# Mutations in a minibinder against a CopG domain protein

The target is a ribbon-helix-helix protein CopG domain-containing protein from an uncultured bacterium.

Target sequence: MALERLQVNIESALLKQIDEYAELLHITRTAAVSVLLSRALQAEKLTDSLSAVIDACKAGQAAREAQGSAGE

Starting minibinder sequence: SSAKRELRRFIESLFDGFEAKAAEELSDIESEEEAEEILREAARAYIRAIKDHVKSDPEFRAFLSEEEMEEIVDELAEEFLRALRSQ

Predicted complex (target, then binder):
């Protein structure tokens, strides 16, 4: 597993929240940042997929109506 | 446990995102019956995606069994689907 250094400037209030999260879970600040970023990126992917999911449902409904079939 | 609390918070935030997105995406459908049917179908598909994601997440897997994770998702999904019908 390759580790890379990330160096950023963030608001002190946000850093305090990260430290509070780390204390709650008894993990290091570095681990807390890793978990929080990973979870935020995965939530973004799931949320971004919602339009496609809804569009697929709309298309499926339109196809069923065009075929005159009852839904199962 | 704090792992269960974190999982519940995560799933709840995903359902909040669904409600906001669905309101936007279904606003152009005039038939309330059609919109409701699409909404329920999309919600069930989203719940499956959440289950798959949660069960593959190494942080949740370190502290929760698959059975525990499924139980929590199912509990929150039942509440979510019930809330959609009451709107």
């Amino acid at each position: 597993m390759a580790l890379e250094r990330l160096q950023v400037n963030i608001e002190s209030a946000l850093l305090k929240q990260i430290d509070e999260y780390a204390e709650l879970l008894h993990i290091t600040r570095t681990a807390a940042v890793s978990v929080l970023l990973s979870r935020a990126l995965q939530a973004e992917k799931l949320t971004d997929s919602l339009s496609a999911v809804i569009d697929a449902c709309k298309a499926g409904q339109a196809a069923r109506e065009a075929q005159g079939s009852a839904g199962e | 446990s704090s792992a269960k609390r974190e999982l519940r918070r995560f799933i709840e935030s995903l359902f909040d995102g669904f409600e906001a997105k669905a309101a936007e995406e279904l606003s152009d459908i005039e038939s309330e019956e059609e919109a409701e049917e699409i909404l329920r179908e999309a919600a069930r598909a989203y719940i499956r995606a959440i289950k798959d994601h949660v069960k593959s997440d190494p942080e949740f897997r370190a502290f929760l069994s698959e059975e525990e994770m499924e139980e929590i998702v199912d509990e929150l999904a039942e509440e979510f689907l019930r809330a959609l019908r009451s709107q």

All structures and outcomes here are computed predictions of the interface, with no experiment behind them.

## Ala42 to Lys

Predicted binding by the Ala42 to Lys variant trails that of the template, meaning the best design so far, here the starting sequence. Neither docks convincingly, so no contacts explain the cost of this charge in binder helix 2. Mutations are carried forward only when they improve on the template.

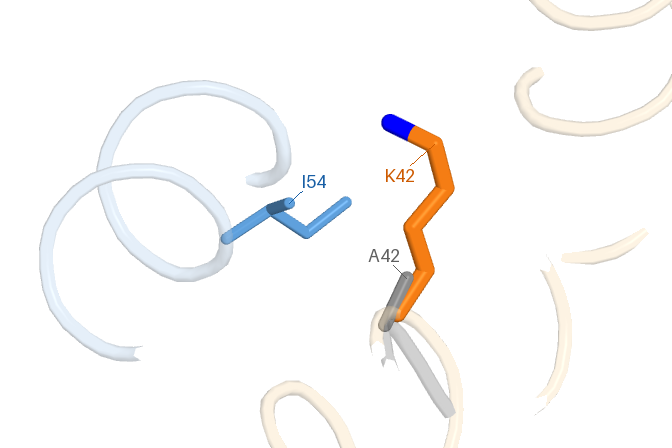
Ala42 to Lys near target Ile54, with the old binder overlaid on the new pose (old side chain gray, new orange, target residues blue). Dashes in these pictures mark polar contacts in a single prediction; some don't hold up in repeat predictions, and the text doesn't count them.

## Phe10 to Met, Lys21 to Gln and Glu25 to Gly

With these three mutations, the modelled interaction is weakened. Binder helix 1 loses an aromatic ring and two charges and gains a glycine, which tends to destabilize helices. Without a reliable pose, the cause stays open.

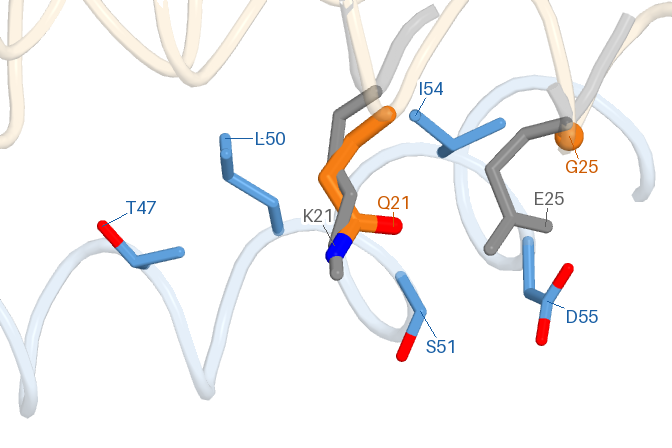
Glu25 to Gly and Lys21 to Gln near target Leu50, Ser51, Ile54 and Asp55.

## Ala42 to Met and Asp57 to Trp

This double mutant is predicted to perform worse than the template. Both mutations add hydrophobic bulk, in helix 2 and the following loop, but the binder's placement remains too uncertain to blame either.

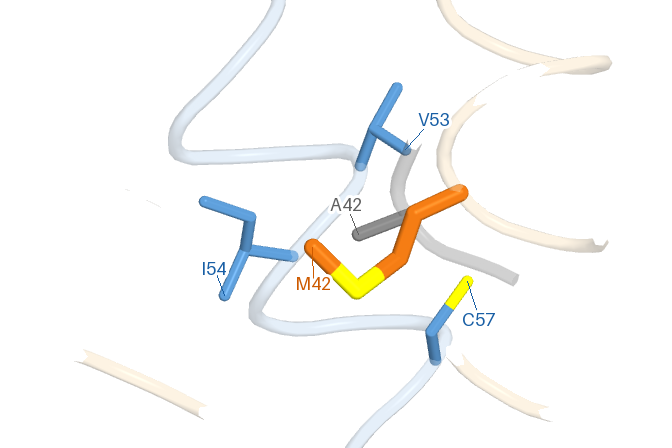
Ala42 to Met near target Val53, Ile54 and Cys57.

## Ser2 to Pro and Ile38 to Leu

Together, Ser2 to Pro and Ile38 to Leu leave predicted binding about where it was. Contacts do emerge, with binder Pro2 against target Leu25 and binder Leu38 against target Cys57, but the starting sequence remains the template.

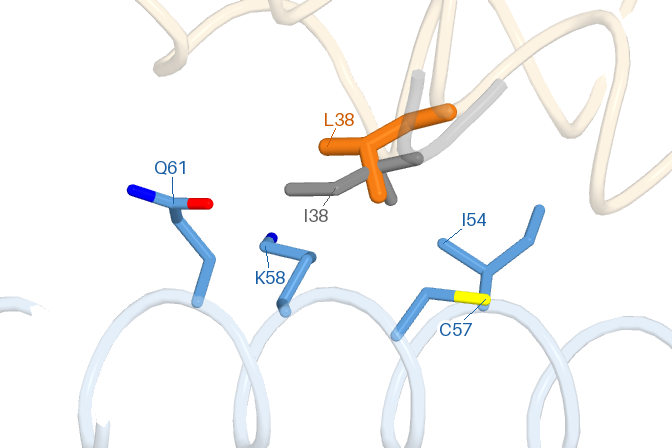
Ile38 to Leu near target Ile54, Cys57, Lys58 and Gln61.

## Ser2 to Phe, Leu26 to Met and Asp28 to Asn

Computed binding by this design resembles that of the template. The mutations lie in helix 1 and the loop after it, and they yield no dependable pose to interpret.

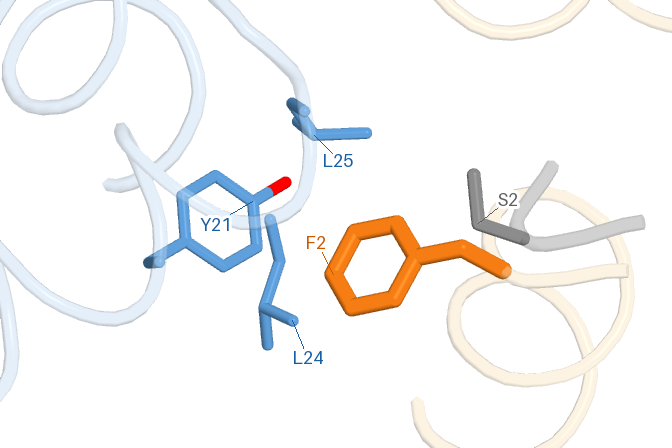
Ser2 to Phe near target Tyr21, Leu24 and Leu25.

## Glu34 to Lys, Glu37 to Arg and His53 to Ser

With these helix 2 mutations, the predicted interaction is strengthened, and the binder takes a defined position. Its Lys34 lies against target Gln61 and forms a salt bridge with target Glu65, while its Arg37 only grazes that glutamine. Binder Ser53 hydrogen bonds to target Gln42 and rests on target Leu46.

Replacing an acid near target Glu65 plausibly turns repulsion into attraction, although no mutation is tested alone. All three enter the template.

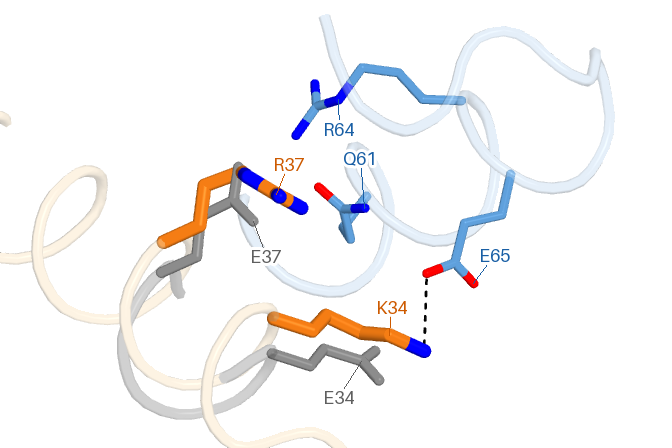
Glu34 to Lys and Glu37 to Arg near target Gln61, Arg64 and Glu65.

## Phe10 to Leu, Ala22 to Arg and Lys34 to Glu

Against the target, this design is expected to do worse than the template, and its docking becomes uncertain. In the template, Phe10 covers target Arg39 and Ala43, and Ala22 just reaches target Ile54. Reversing the charge that faces target Glu65 is a likely cost, but the lost ring or added arginine may also contribute.

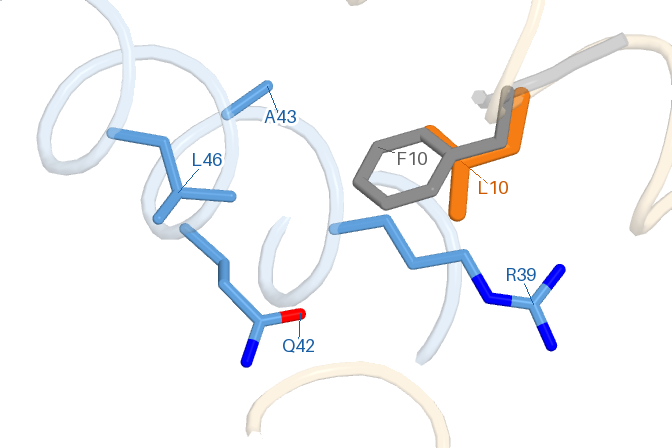
Phe10 to Leu near target Arg39, Gln42, Ala43 and Leu46.

## Leu26 to Tyr, Ile38 to Leu and Glu41 to Tyr

These mutations greatly weaken the modelled interaction, and no trustworthy pose survives. Template residues Leu26 and Ile38 together cover target Ile54, Cys57, Lys58 and Gln61, while binder Glu41 pairs with target Arg64. The tyrosines remove that acid and may crowd the patch, though the damage cannot be apportioned.

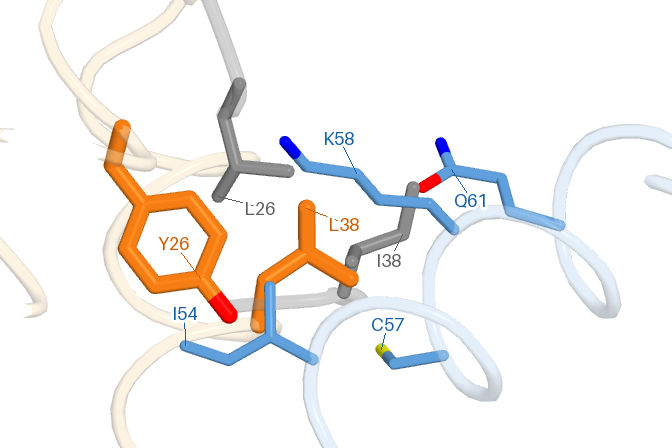
Ile38 to Leu and Leu26 to Tyr near target Ile54, Cys57, Lys58 and Gln61.

## Ser2 to Pro and Pro58 to Arg

Predicted binding by this double mutant surpasses that of the template, which it replaces. Binder Pro2 settles on target Leu24, which the serine only skimmed, and binder Arg58 brushes target Met1.

Nearby, binder Asp57 gains a hydrogen bond to target Ser38 and contact with target Gln42, and binder Glu59 meets target Ser34. Removing the proline may let the start of helix 3 adjust, but the two mutations are not separated.

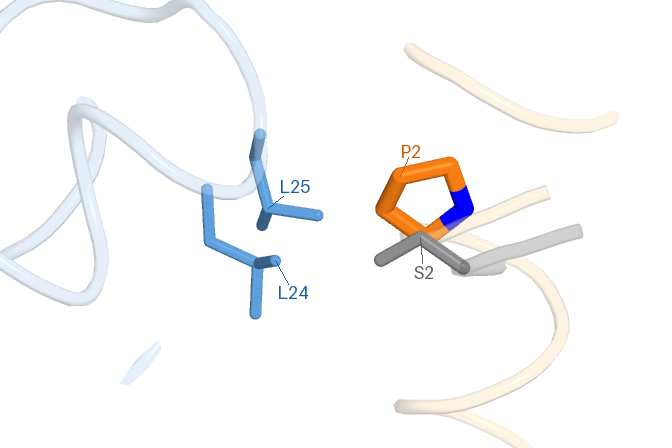
Ser2 to Pro near target Leu24 and Leu25.

## Glu6 to Arg and Ile50 to Tyr

In the prediction, this design performs on par with the template. Binder position 6 still touches target Tyr21 but loses its salt bridge to target Arg39, and position 50 stays on target Leu46. Binder Asp57 now pairs with target Arg39 and binder Glu59 hydrogen bonds to target Tyr21, perhaps offsetting this and other losses.

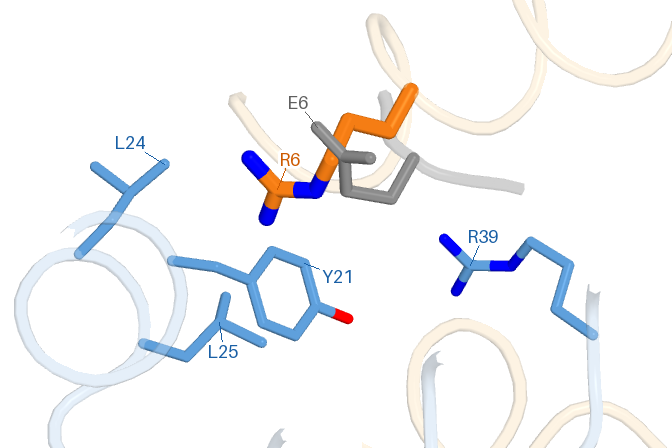
Glu6 to Arg near target Tyr21, Leu24, Leu25 and Arg39.

## Pro2 to Phe

Pro2 to Phe leaves the computed interaction essentially unchanged. The ring reaches target Tyr21 and Leu25 as well as Leu24, yet broader contact at the binder's tip brings no evident benefit. Proline stays.

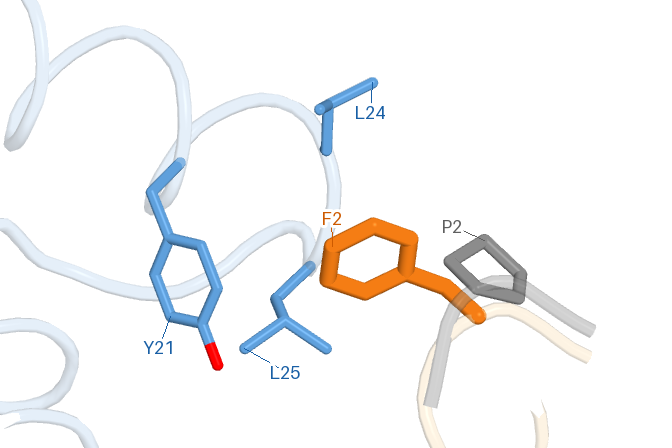
Pro2 to Phe near target Tyr21, Leu24 and Leu25.

## Ile38 to Ser, Phe60 to Tyr and Phe63 to Ala

The net effect of these mutations is to weaken predicted binding. Serine at binder position 38 scarcely reaches target Cys57, Lys58 and Gln61, and binder Ala63 gives up target Ile27 and Val35. Binder Tyr60 hydrogen bonds to target Arg39, where phenylalanine packed. The lost nonpolar packing probably outweighs that bond.

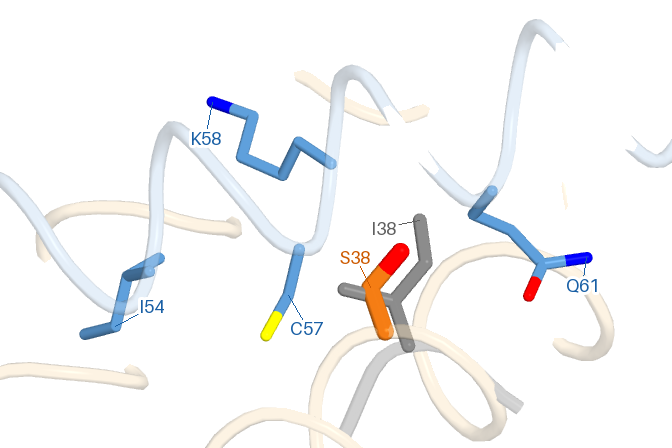
Ile38 to Ser near target Ile54, Cys57, Lys58 and Gln61.

## Phe18 to Met and Ala42 to Leu

Modelled binding by this design falls short of the template's. Binder Met18 keeps the ring's contact with target Leu50, while position 42 shifts from target Ile54 and Cys57 to Val53 and Ile54. Every design that enlarges binder Ala42 fares worse, suggesting limited room, although only lysine is tested alone.

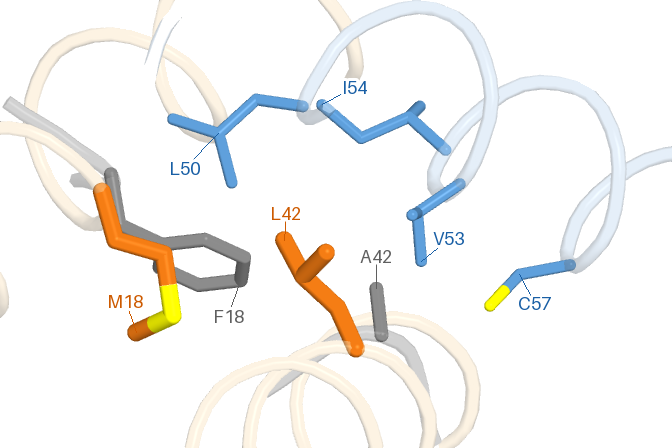
Ala42 to Leu and Phe18 to Met near target Leu50, Val53, Ile54 and Cys57.

## Phe60 to Trp

In the Phe60 to Trp variant, the predicted interaction is strengthened. This helix 3 residue still lies against target Arg39 and adds a hydrogen bond to target Gln42. Elsewhere, binder Tyr46 bonds to the backbone of target Leu46, and binder Phe63 reaches target Leu25.

The indole probably suits this site because it offers both an aromatic face and a hydrogen bond donor. Tryptophan joins the template.

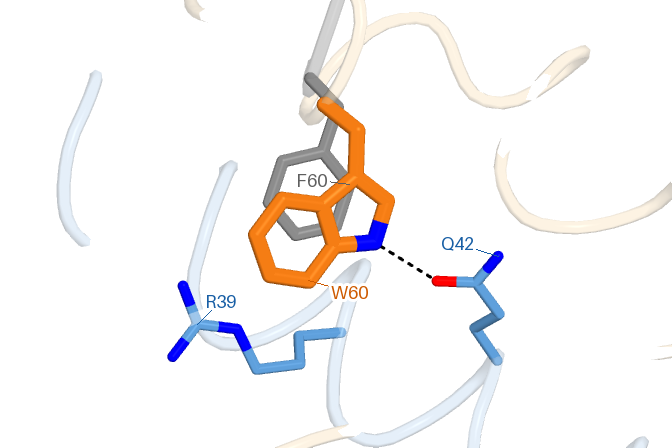
Phe60 to Trp near target Arg39 and Gln42.

## Lys21 to Tyr and Ile50 to Tyr

This design is predicted to perform far worse than the template. Binder Tyr21 keeps the lysine's packing against target Leu50, Ser51 and Ile54 but loses its hydrogen bond to the serine, and binder Tyr50 hardly contacts target Leu46. The salt bridge from binder Asp28 to target Lys58 also disappears.

Ile50 to Tyr was tolerated in an earlier combination, which points tentatively to position 21.

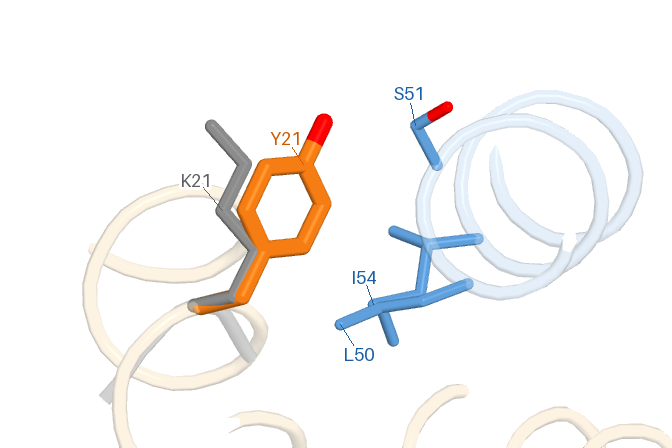
Lys21 to Tyr near target Leu50, Ser51 and Ile54, with the old binder overlaid on the new pose.

## Ile38 to Gly

On its own, Ile38 to Gly sharply weakens the computed interaction. The side chain that sat against target Cys57, Lys58 and Gln61 is gone, and the binder can no longer be placed reliably. Isoleucine appears to be an anchor, though glycine may also loosen helix 2.

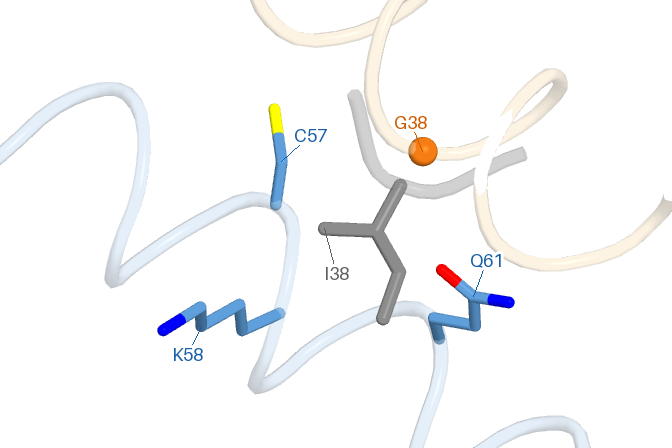
Ile38 to Gly near target Cys57, Lys58 and Gln61.

## Glu25 to Lys, Ala49 to Met and Glu59 to Asn

Predicted binding by this triple mutant exceeds that of the template. Binder Glu25 sat near the like-charged target Asp55, whereas lysine forms a salt bridge with it and keeps the contacts with target Ile54 and Lys58. Binder Met49 lies against target Val53, where alanine only grazed target Leu46. At binder position 59, the hydrogen bond moves from target Ser34 to Ser38.

Better charge pairing and added packing are both plausible causes, and all three mutations are kept.

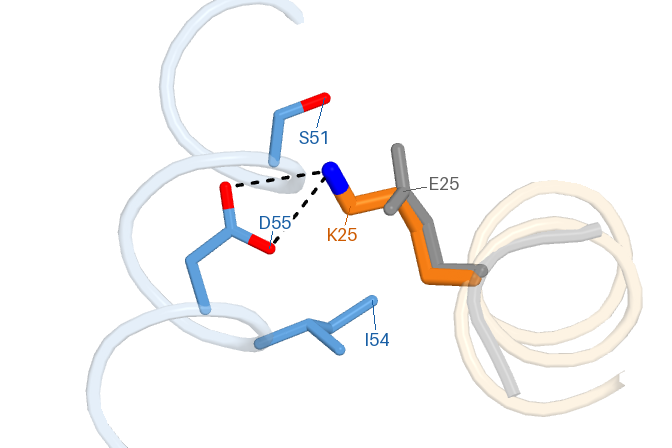
Glu25 to Lys near target Ser51, Ile54 and Asp55.

## Phe63 to Leu and Leu84 to Ile

With these two mutations, the modelled interaction is strengthened, and both are retained. Binder Leu63 contacts target Val35 instead of Leu25 and Ile27. Binder Asp57 and Asn59 gain hydrogen bonds to target Ser38 and Ser34, respectively, while binder Tyr46 loses its bond to the target backbone.

The smaller leucine may let helix 3 seat better. Position 84 makes no lasting target contact with either residue, but could act indirectly.

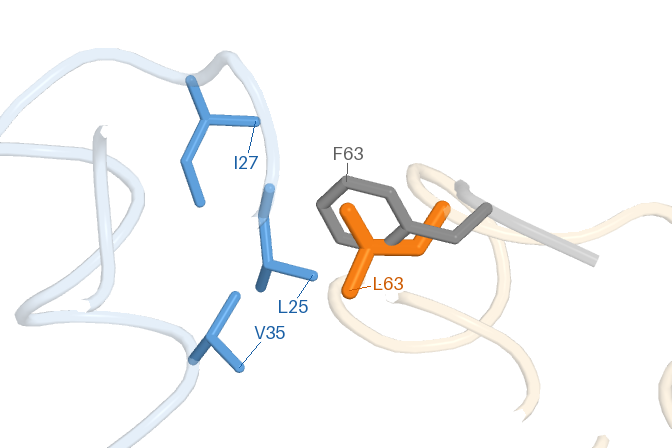
Phe63 to Leu near target Leu25, Ile27 and Val35.

## The resulting design

This last template is the best overall, with a confidently modelled interface and predicted binding far better than that of the starting sequence.

Final sequence: SPAKRELRRFIESLFDGFEAKAAEKLSDIESEEKAERILREAARAYIRMIKDSVKSDRNWRALLSEEEMEEIVDELAEEFLRAIRSQ

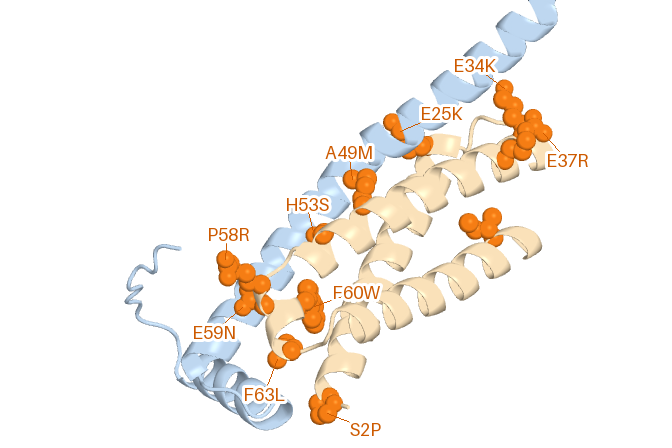
The final complex, with the target pale blue, the binder pale orange and side chains that differ from the start as orange spheres.

## What the target asks of a binder

The predictions favor a nonpolar surface along the target helix from Ala43 to Cys57, supplied by binder Phe10, Leu14, Phe18, Leu26, Ile38, Tyr46 and Met49, with a small alanine at position 42. Complementary charges border it: binder Glu6, Lys25, Asp28, Lys34 and Glu41 pair with target Arg39, Asp55, Lys58, Glu65 and Arg64, respectively.

Around target Ser34, Ser38 and Gln42, the favored designs offer hydrogen bonding partners in binder Ser53, Asp57, Asn59 and Trp60, with binder Leu63 covering target Val35. Single mutations support Ile38, Ala42 and Trp60 most directly, while the other assignments rest on grouped mutations or contacts alone.

The predictions argue against stripping the side chain at binder position 38, enlarging position 42, and placing acids opposite target Asp55 or Glu65. They also disfavor the combinations that put tyrosine at binder position 21, or at positions 26 and 41.